Engineer: What surface does this minibinder cover on its target, a GntR family transcriptional regulator from Actinomycetes?

The target sequence is: MLWHIDQASRVSLQDQIAACVRRAVTAGELVVNEQLPPATELAHALSVDRNTVLAAYRRLREEGVVDFRRGRGVRVTAAAPTSAPVEQAVRQLIESARANGYSKAEVLGMIEELM

The starting binder is: SEAAAIIELRQRILFKFLRLHYRRQGVPLPGTENADGWMEFDFSALGPNGPEAEALWKEYREAESLEALERVDRRLDALIRRVRQ

Predicted structure:
Amino acid sequence: MLWHIDQASRVSLQDQIAACVRRAVTAGELVVNEQLPPATELAHALSVDRNTVLAAYRRLREEGVVDFRRGRGVRVTAAAPTSAPVEQAVRQLIESARANGYSKAEVLGMIEELM
Amino acid sequence: SEAAAIIELRQRILFKFLRLHYRRQGVPLPGTENADGWMEFDFSALGPNGPEAEALWKEYREAESLEALERVDRRLDALIRRVRQ
């Protein structure tokens, strides 16, 4: 499992780390009750500030992806993250693009330009 | 770049240590909480392989060069193979 952080991205480091965790849980690379690295150790491995990792972990807790437990650290919860909001937005984009005559290549190009 | 290779290898080694403990045990790692309530790793649960795992963990945390990380990674892979047998 390899998490990529892009310091030139418009997406904050905190949000990038949270996204890495969500993807790993969705892919089954991190399973229910599995412990995440201590924030200090992950920050060291990624060469980011410890407070950035703590902020990412707190956001994931707010989303129900992880839980904080005394003596147990940060653990993946039984609640699976959902891609439904993003998938639904993509479905709506595809429908709109087809209705307005855009090709697949044109839509992919617009996505690359805007992201 | 050498910096990017170090970050990649640090992550690889870190997750190897995590997989030794978290996926196999399903329980909190034993250890001493620090001032922030985070657990330090304690490899005593690996039995006869515990002392080597602890030494490798210390070497990993102190490694500042790609060469040092590569040595830790090789020894850790050998340790993981023994634990899985």

Analyst: Mainly the target's N-terminal loop, around Leu2 and Trp3, and the stretch from Pro37 through a short helix to Ser47. The binder lays its first helix across both. Every structure and binding change here is a computed prediction, not an observation.

Engineer: The first candidate swaps binder Arg10 to Ala and Leu29 to Phe. What happens?

Analyst: Arg10, in the first helix, rests against target His44 and Ala45, while loop residue Leu29 grazes target Gln35. The pair ranks far worse, with no reliable placement. Losing arginine's reach may matter, but neither swap is isolated.

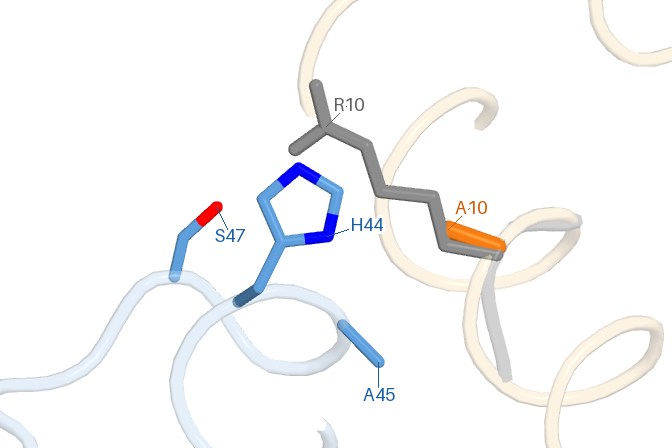
Arg10 to Ala overlaid on the earlier pose near target His44, Ala45 and Ser47, with the old side chain gray, the new orange and target residues blue. The close-ups each come from a single predicted structure, whose polar contacts are dashed; some don't hold up in repeat predictions, and the text doesn't count them.

Engineer: What about Gln11 to His with Leu18 to Lys?

Analyst: Both sit in the first helix. Gln11 hydrogen-bonds to the target's Trp3 backbone and touches its Leu46; Leu18 meets target Pro37. This is predicted to be strongly deleterious, leaving no dependable pose. Histidine may miss the hydrogen bond, and lysine brings charge to a nonpolar contact.

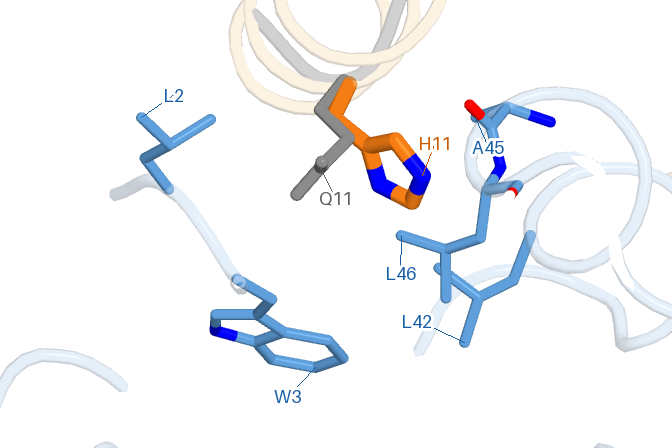
Gln11 to His overlaid on the earlier pose, near target Trp3 and Leu46.

Engineer: And Glu8 to Gln, Leu18 to Ala and Met39 to Gln?

Analyst: Glu8, in the first helix, touches target Leu2, Leu18 covers Pro37, and strand residue Met39 brushes target Pro38 and Gly71. The candidate ranks worse. In a shifted pose, Gln8 keeps Leu2 and Gln39 meets Gly71, but Ala18 hardly reaches Pro37, a plausible cost.

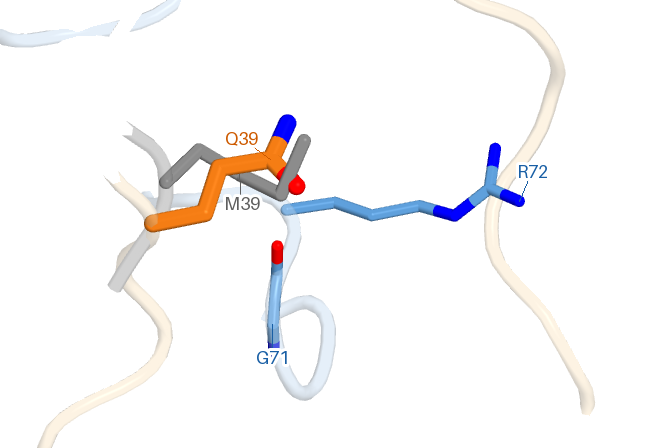
Met39 to Gln beside target Gly71 and Arg72.

Engineer: How do Phe17 to Met and Pro28 to Ser fare?

Analyst: Phe17, in the first helix, has no consistent target contact; loop residue Pro28 lies against target Arg72 and Arg75. The swaps are predicted to stabilize the complex, and this becomes the working design. Met17 stays off the target and Ser28 only grazes Arg72, but binder Arg10 gains a hydrogen bond to the target's His44 backbone. The benefit may be indirect.

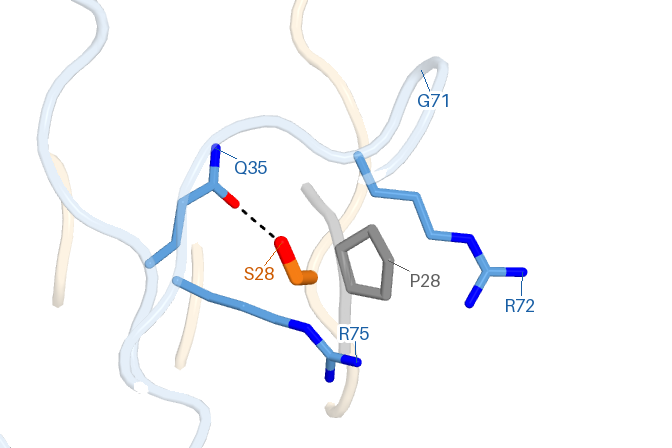
Pro28 to Ser near target Arg72 and Arg75.

Engineer: From there, Tyr22 to Phe, Tyr60 to Asp and Arg61 to Met?

Analyst: Tyr22, in the first helix, skims target Asn33; the others, in the second helix, skim target His44. This ranks lower. Phe22 meets target Glu34 and Met61 meets His44, but the pose shifts. Binder Ile7 loses target Leu46 and Ser47, and Arg10 loses its backbone bond, which may outweigh the gains.

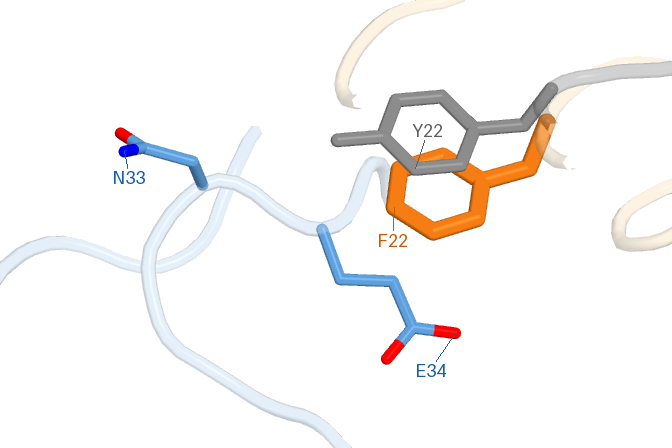
Tyr22 to Phe beside target Asn33 and Glu34.

Engineer: Suppose Tyr22 to Phe comes with Ile7 to Arg and Arg61 to Tyr?

Analyst: Ile7, in the first helix, sits against target Leu46 and Ser47; the other two make only those light contacts. The set is predicted to be deleterious. Arg7 keeps both neighbors, Phe22 meets target Gln35, and Tyr61 hydrogen-bonds to target Glu41. However, Arg10 loses its bonds to His44 and Ser47, possibly the greater cost.

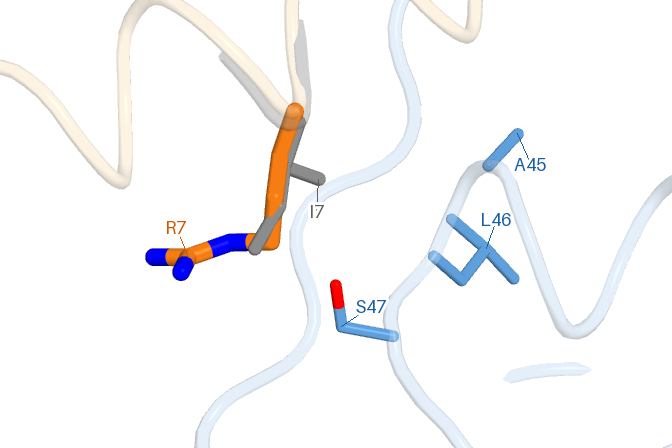
Ile7 to Arg beside target Ala45, Leu46 and Ser47.

Engineer: What of Arg10 to Leu, Arg12 to Val and Tyr22 to Ser?

Analyst: Arg10 makes those two hydrogen bonds, Arg12 has no regular target partner, and Tyr22 brushes Asn33. The candidate ranks far lower and cannot be placed reliably. Leucine's side chain cannot hydrogen-bond, so suspicion again falls on position 10, without proof.

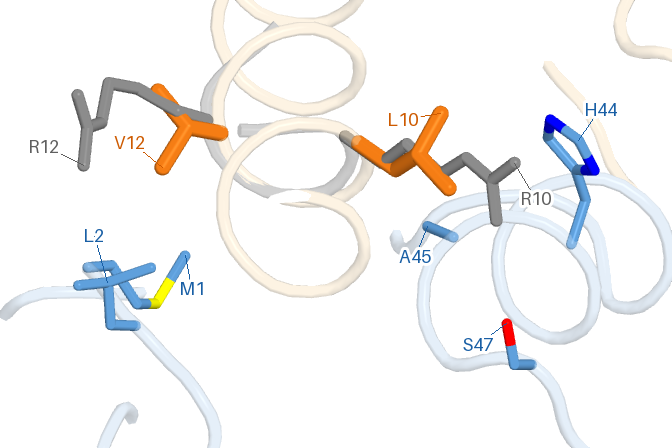
Arg10 to Leu and Arg12 to Val overlaid on the earlier pose, near target Leu2, His44 and Ser47.

Engineer: Leu14 to Asn with Trp57 to His?

Analyst: Leu14, in the first helix, nestles against target Pro37 and Glu41; Trp57, in the second, also meets Glu41. These swaps are predicted to destabilize the complex greatly, and no trustworthy pose emerges. Both increase polarity, probably weakening nonpolar packing.

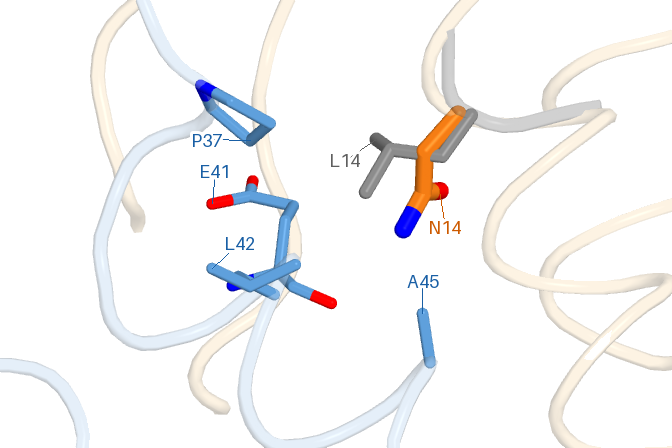
Leu14 to Asn overlaid on the earlier pose, near target Pro37 and Glu41.

Engineer: And Leu14 to Phe, with Arg12 to Lys and Arg61 to Glu?

Analyst: Leu14 fills that same spot, Arg12 lacks a steady partner, and Arg61 grazes His44. This ranks far worse, with its placement uncertain. Phenylalanine may be too bulky, or the new glutamate may repel target Glu41.

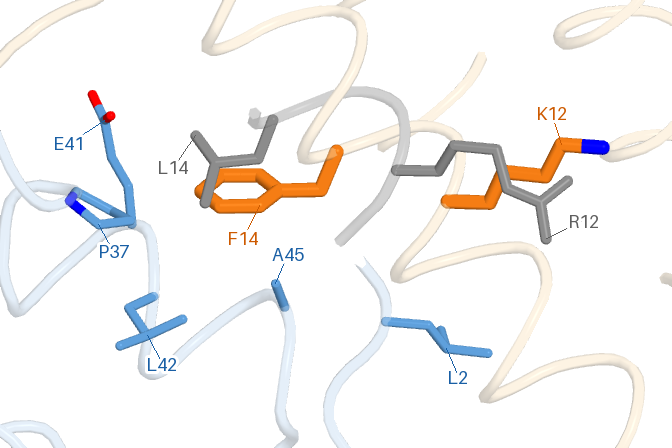
Leu14 to Phe and Arg12 to Lys near target Leu2, Pro37 and Glu41.

Engineer: What does Arg61 to Tyr do alongside Leu76 to Val?

Analyst: Arg61 has its light His44 contact, and Leu76, in the third helix, has no lasting one. The pair ranks worse. Tyr61 hydrogen-bonds to Glu41 and leans on His44, while binder Gln11 loses target Leu2. The contacts don't clearly explain the result.

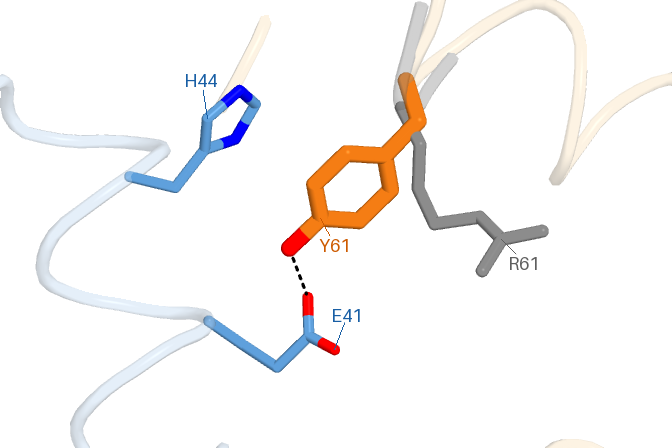
Arg61 to Tyr beside target Glu41 and His44.

Engineer: How about Ile7 to Arg with Ser28 to Gly?

Analyst: Ile7 touches target Leu46 and Ser47, and Ser28 skims Arg72. The prediction is deleterious. Arg7 keeps only Ser47, Gly28 brushes target Asn33, and Arg10 loses both hydrogen bonds. That loss accompanies both Arg7 candidates, suggesting that one arginine disturbs the other.

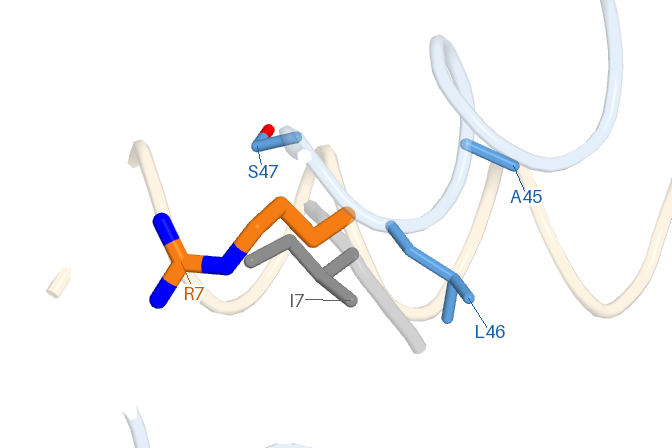
Ile7 to Arg near target Leu46 and Ser47.

Engineer: Glu8 to Arg and Tyr60 to Pro?

Analyst: Glu8 rests on target Leu2, and Tyr60 lightly touches target His44 and Ala45. The candidate ranks far lower, without a credible pose. Proline may disrupt the second helix, though the charge reversal could contribute.

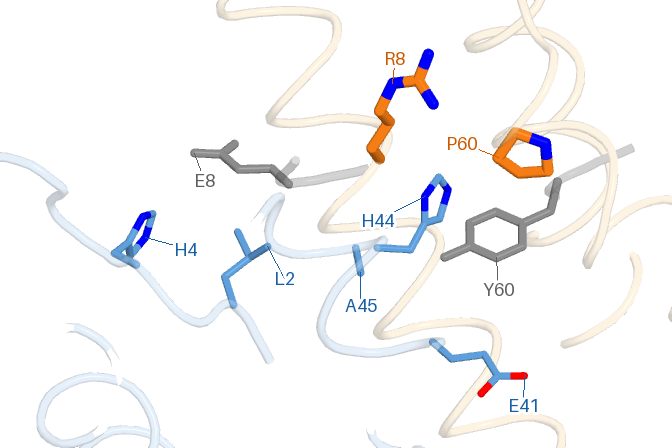
Glu8 to Arg and Tyr60 to Pro overlaid on the earlier pose, near target Leu2, His44 and Ala45.

Engineer: At the same positions, Glu8 to Met and Tyr60 to Thr?

Analyst: The same contacts are at stake, and the swaps are predicted to be strongly deleterious. No placement is dependable. Tyr60 may matter more than its light contacts imply, perhaps by supporting the binder's fold.

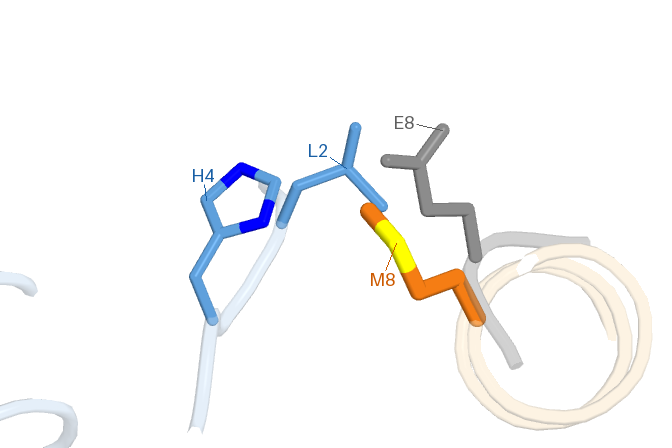
Glu8 to Met overlaid on the earlier pose, near target Leu2 and His4.

Engineer: What about Glu8 to Thr with Tyr22 to Ile?

Analyst: Glu8 meets Leu2, and Tyr22 just reaches Asn33. This is predicted to be neutral, so the working design stays. Thr8 keeps Leu2, Ile22 has no steady contact, and binder Ile7 loses Ser47. Apparently neither original side chain is essential.

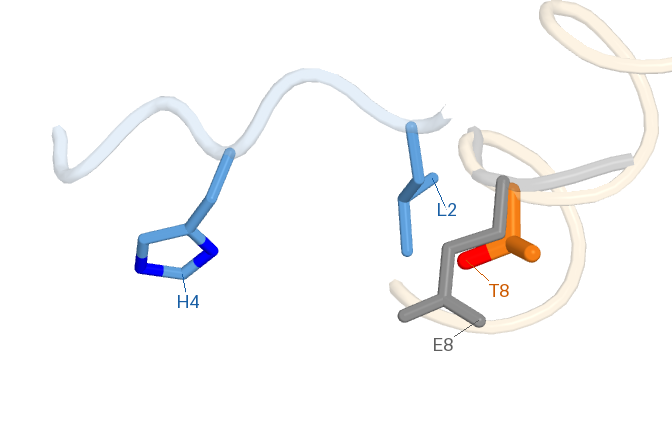
Glu8 to Thr beside target Leu2 and His4.

Engineer: And Glu8 to Ile, Pro30 to His and Tyr60 to His?

Analyst: Loop residue Pro30 grazes target Gly71 and Arg72, Glu8 touches Leu2, and Tyr60 skims His44 and Ala45. The set ranks far worse, with no reliable pose. Every candidate replacing Tyr60 has fallen back, though always with other swaps present.

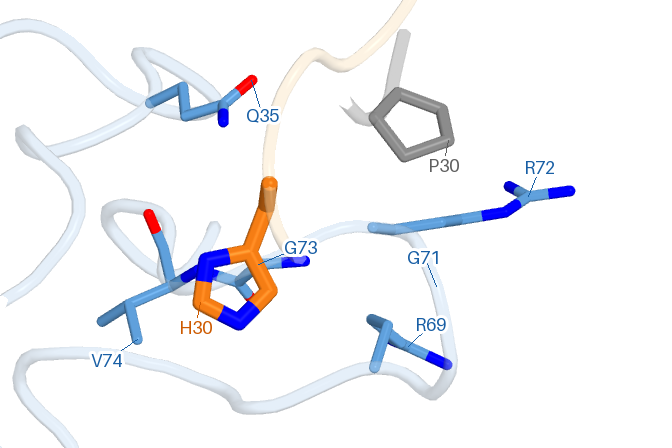
Pro30 to His overlaid on the earlier pose, near target Gly71 and Arg72.

Engineer: How do Ile7 to Val, Glu8 to Phe and Trp38 to Thr compare?

Analyst: Ile7 covers Leu46 and Ser47, Glu8 meets Leu2, and strand residue Trp38 lies on target Glu41. The swaps are predicted to destabilize the complex. Phe8 keeps Leu2 and Thr38 meets target Thr40, but Val7 only brushes Ala45 and Ser47, and Arg10 loses both bonds. Smaller side chains at 7 and 38 may loosen the fit.

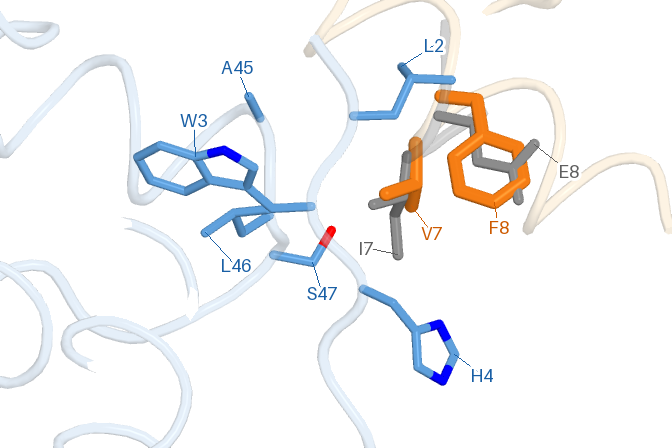
Ile7 to Val and Glu8 to Phe near target Leu2, Leu46 and Ser47.

Engineer: Leu14 to Met with Arg19 to Val?

Analyst: Leu14 sits on Pro37 and Glu41. Arg19, further along that helix, hydrogen-bonds to the target's Glu29 backbone and forms a salt bridge with its Glu34. This ranks far lower and has no convincing placement. Valine cannot make those polar links, and methionine may fit less snugly; either could be responsible.

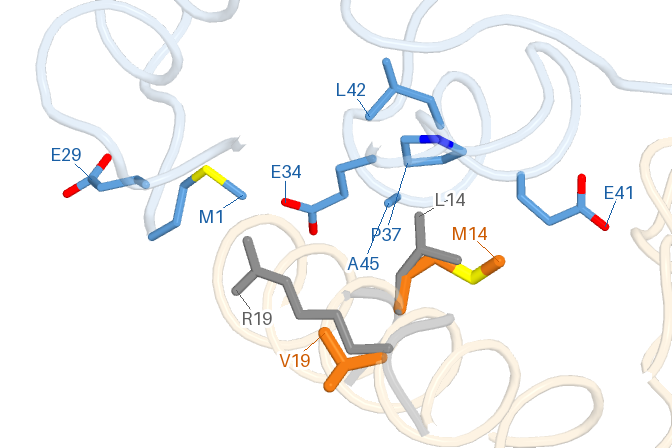
Arg19 to Val and Leu14 to Met overlaid on the earlier pose, near target Glu29, Glu34 and Pro37.

Engineer: What happens with Glu8 to Asn and Pro30 to Lys?

Analyst: Glu8 touches Leu2, and Pro30 skims Gly71 and Arg72. The pair ranks worse. The binder adopts a different pose, with Asn8 hydrogen-bonding to target His4 and the Ile5 backbone, and Lys30 lacking a steady partner. Proline's rigidity may help hold the loop in place.

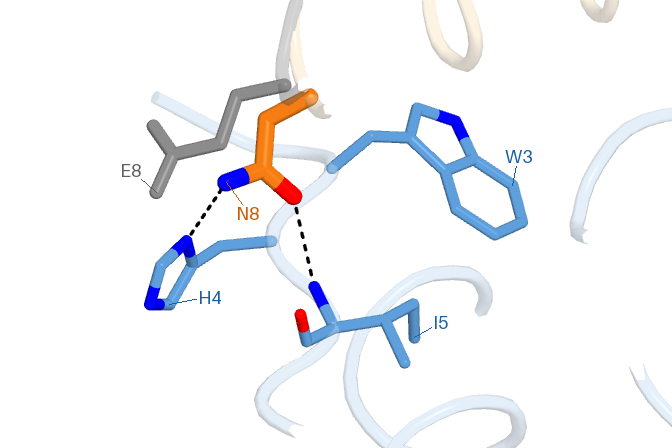
Glu8 to Asn near target Trp3, His4 and Ile5, with the old binder overlaid on the new pose.

Engineer: And Ala4 to Gln, Glu8 to Asn and Leu18 to Ile?

Analyst: Ala4, early in the first helix, has no consistent contact, Glu8 meets Leu2, and Leu18 touches target Leu36 and Pro37. The combination is predicted to be beneficial and becomes the working design. Gln4 brushes target His4 and Ile5, Asn8 keeps Leu2, and Ile18 keeps Pro37. Binder Gly31 gains a backbone hydrogen bond to target Gln35, while binder Glu33 and Met39 reach Pro38 and Glu41, respectively. The strands may sit more closely, but no single swap earns the credit.

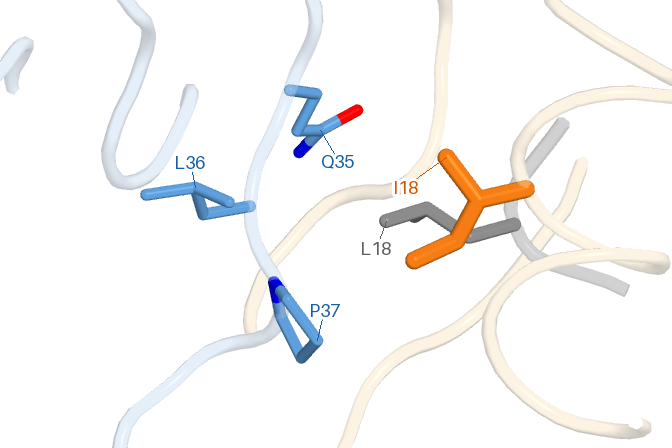
Leu18 to Ile beside target Gln35, Leu36 and Pro37.

Engineer: Which design ranks highest overall?

Analyst: That one, which ranks better than the start. It carries Ala4 to Gln, Glu8 to Asn, Phe17 to Met, Leu18 to Ile and Pro28 to Ser.

Its sequence is: SEAQAIINLRQRILFKMIRLHYRRQGVSLPGTENADGWMEFDFSALGPNGPEAEALWKEYREAESLEALERVDRRLDALIRRVRQ

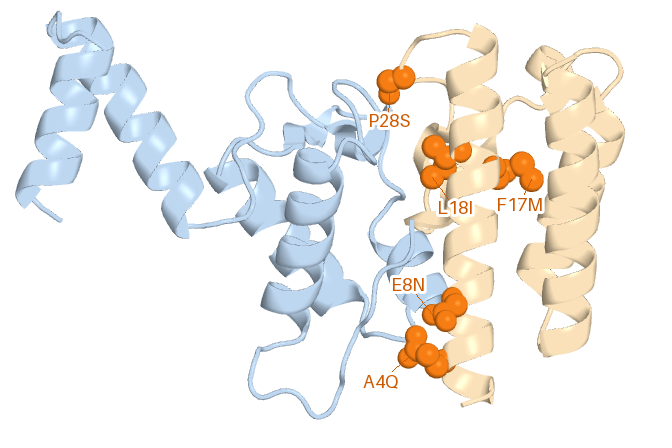
The final complex, with the target pale blue, the binder pale orange and side chains that differ from the start as orange spheres.

Engineer: So what does this target want from a binder?

Analyst: The predictions favor a first helix with closely fitted nonpolar side chains: Ile7 against target Leu46, Phe15 against target Met1 and Trp3, and Leu14 with leucine or isoleucine at 18 over target Pro37. They also favor polar groups that reach the target's backbone: Arg10 to His44, Gln11 to Trp3, and Arg19 to Glu29, with its salt bridge to Glu34. Binder Trp38, Met39, Trp57 and a positively charged Arg61 surround target Glu41.

Binder positions 8 and 22 appear to tolerate some variety. Since the swaps come in groups, the cautions are inferences: avoid replacing Arg10, Leu14, Pro30 or Tyr60, putting arginine at 7, or making 18 small or charged. A new hydrogen bond alone does not ensure a higher rank; the predictions favor added contacts that leave the first helix's anchors intact.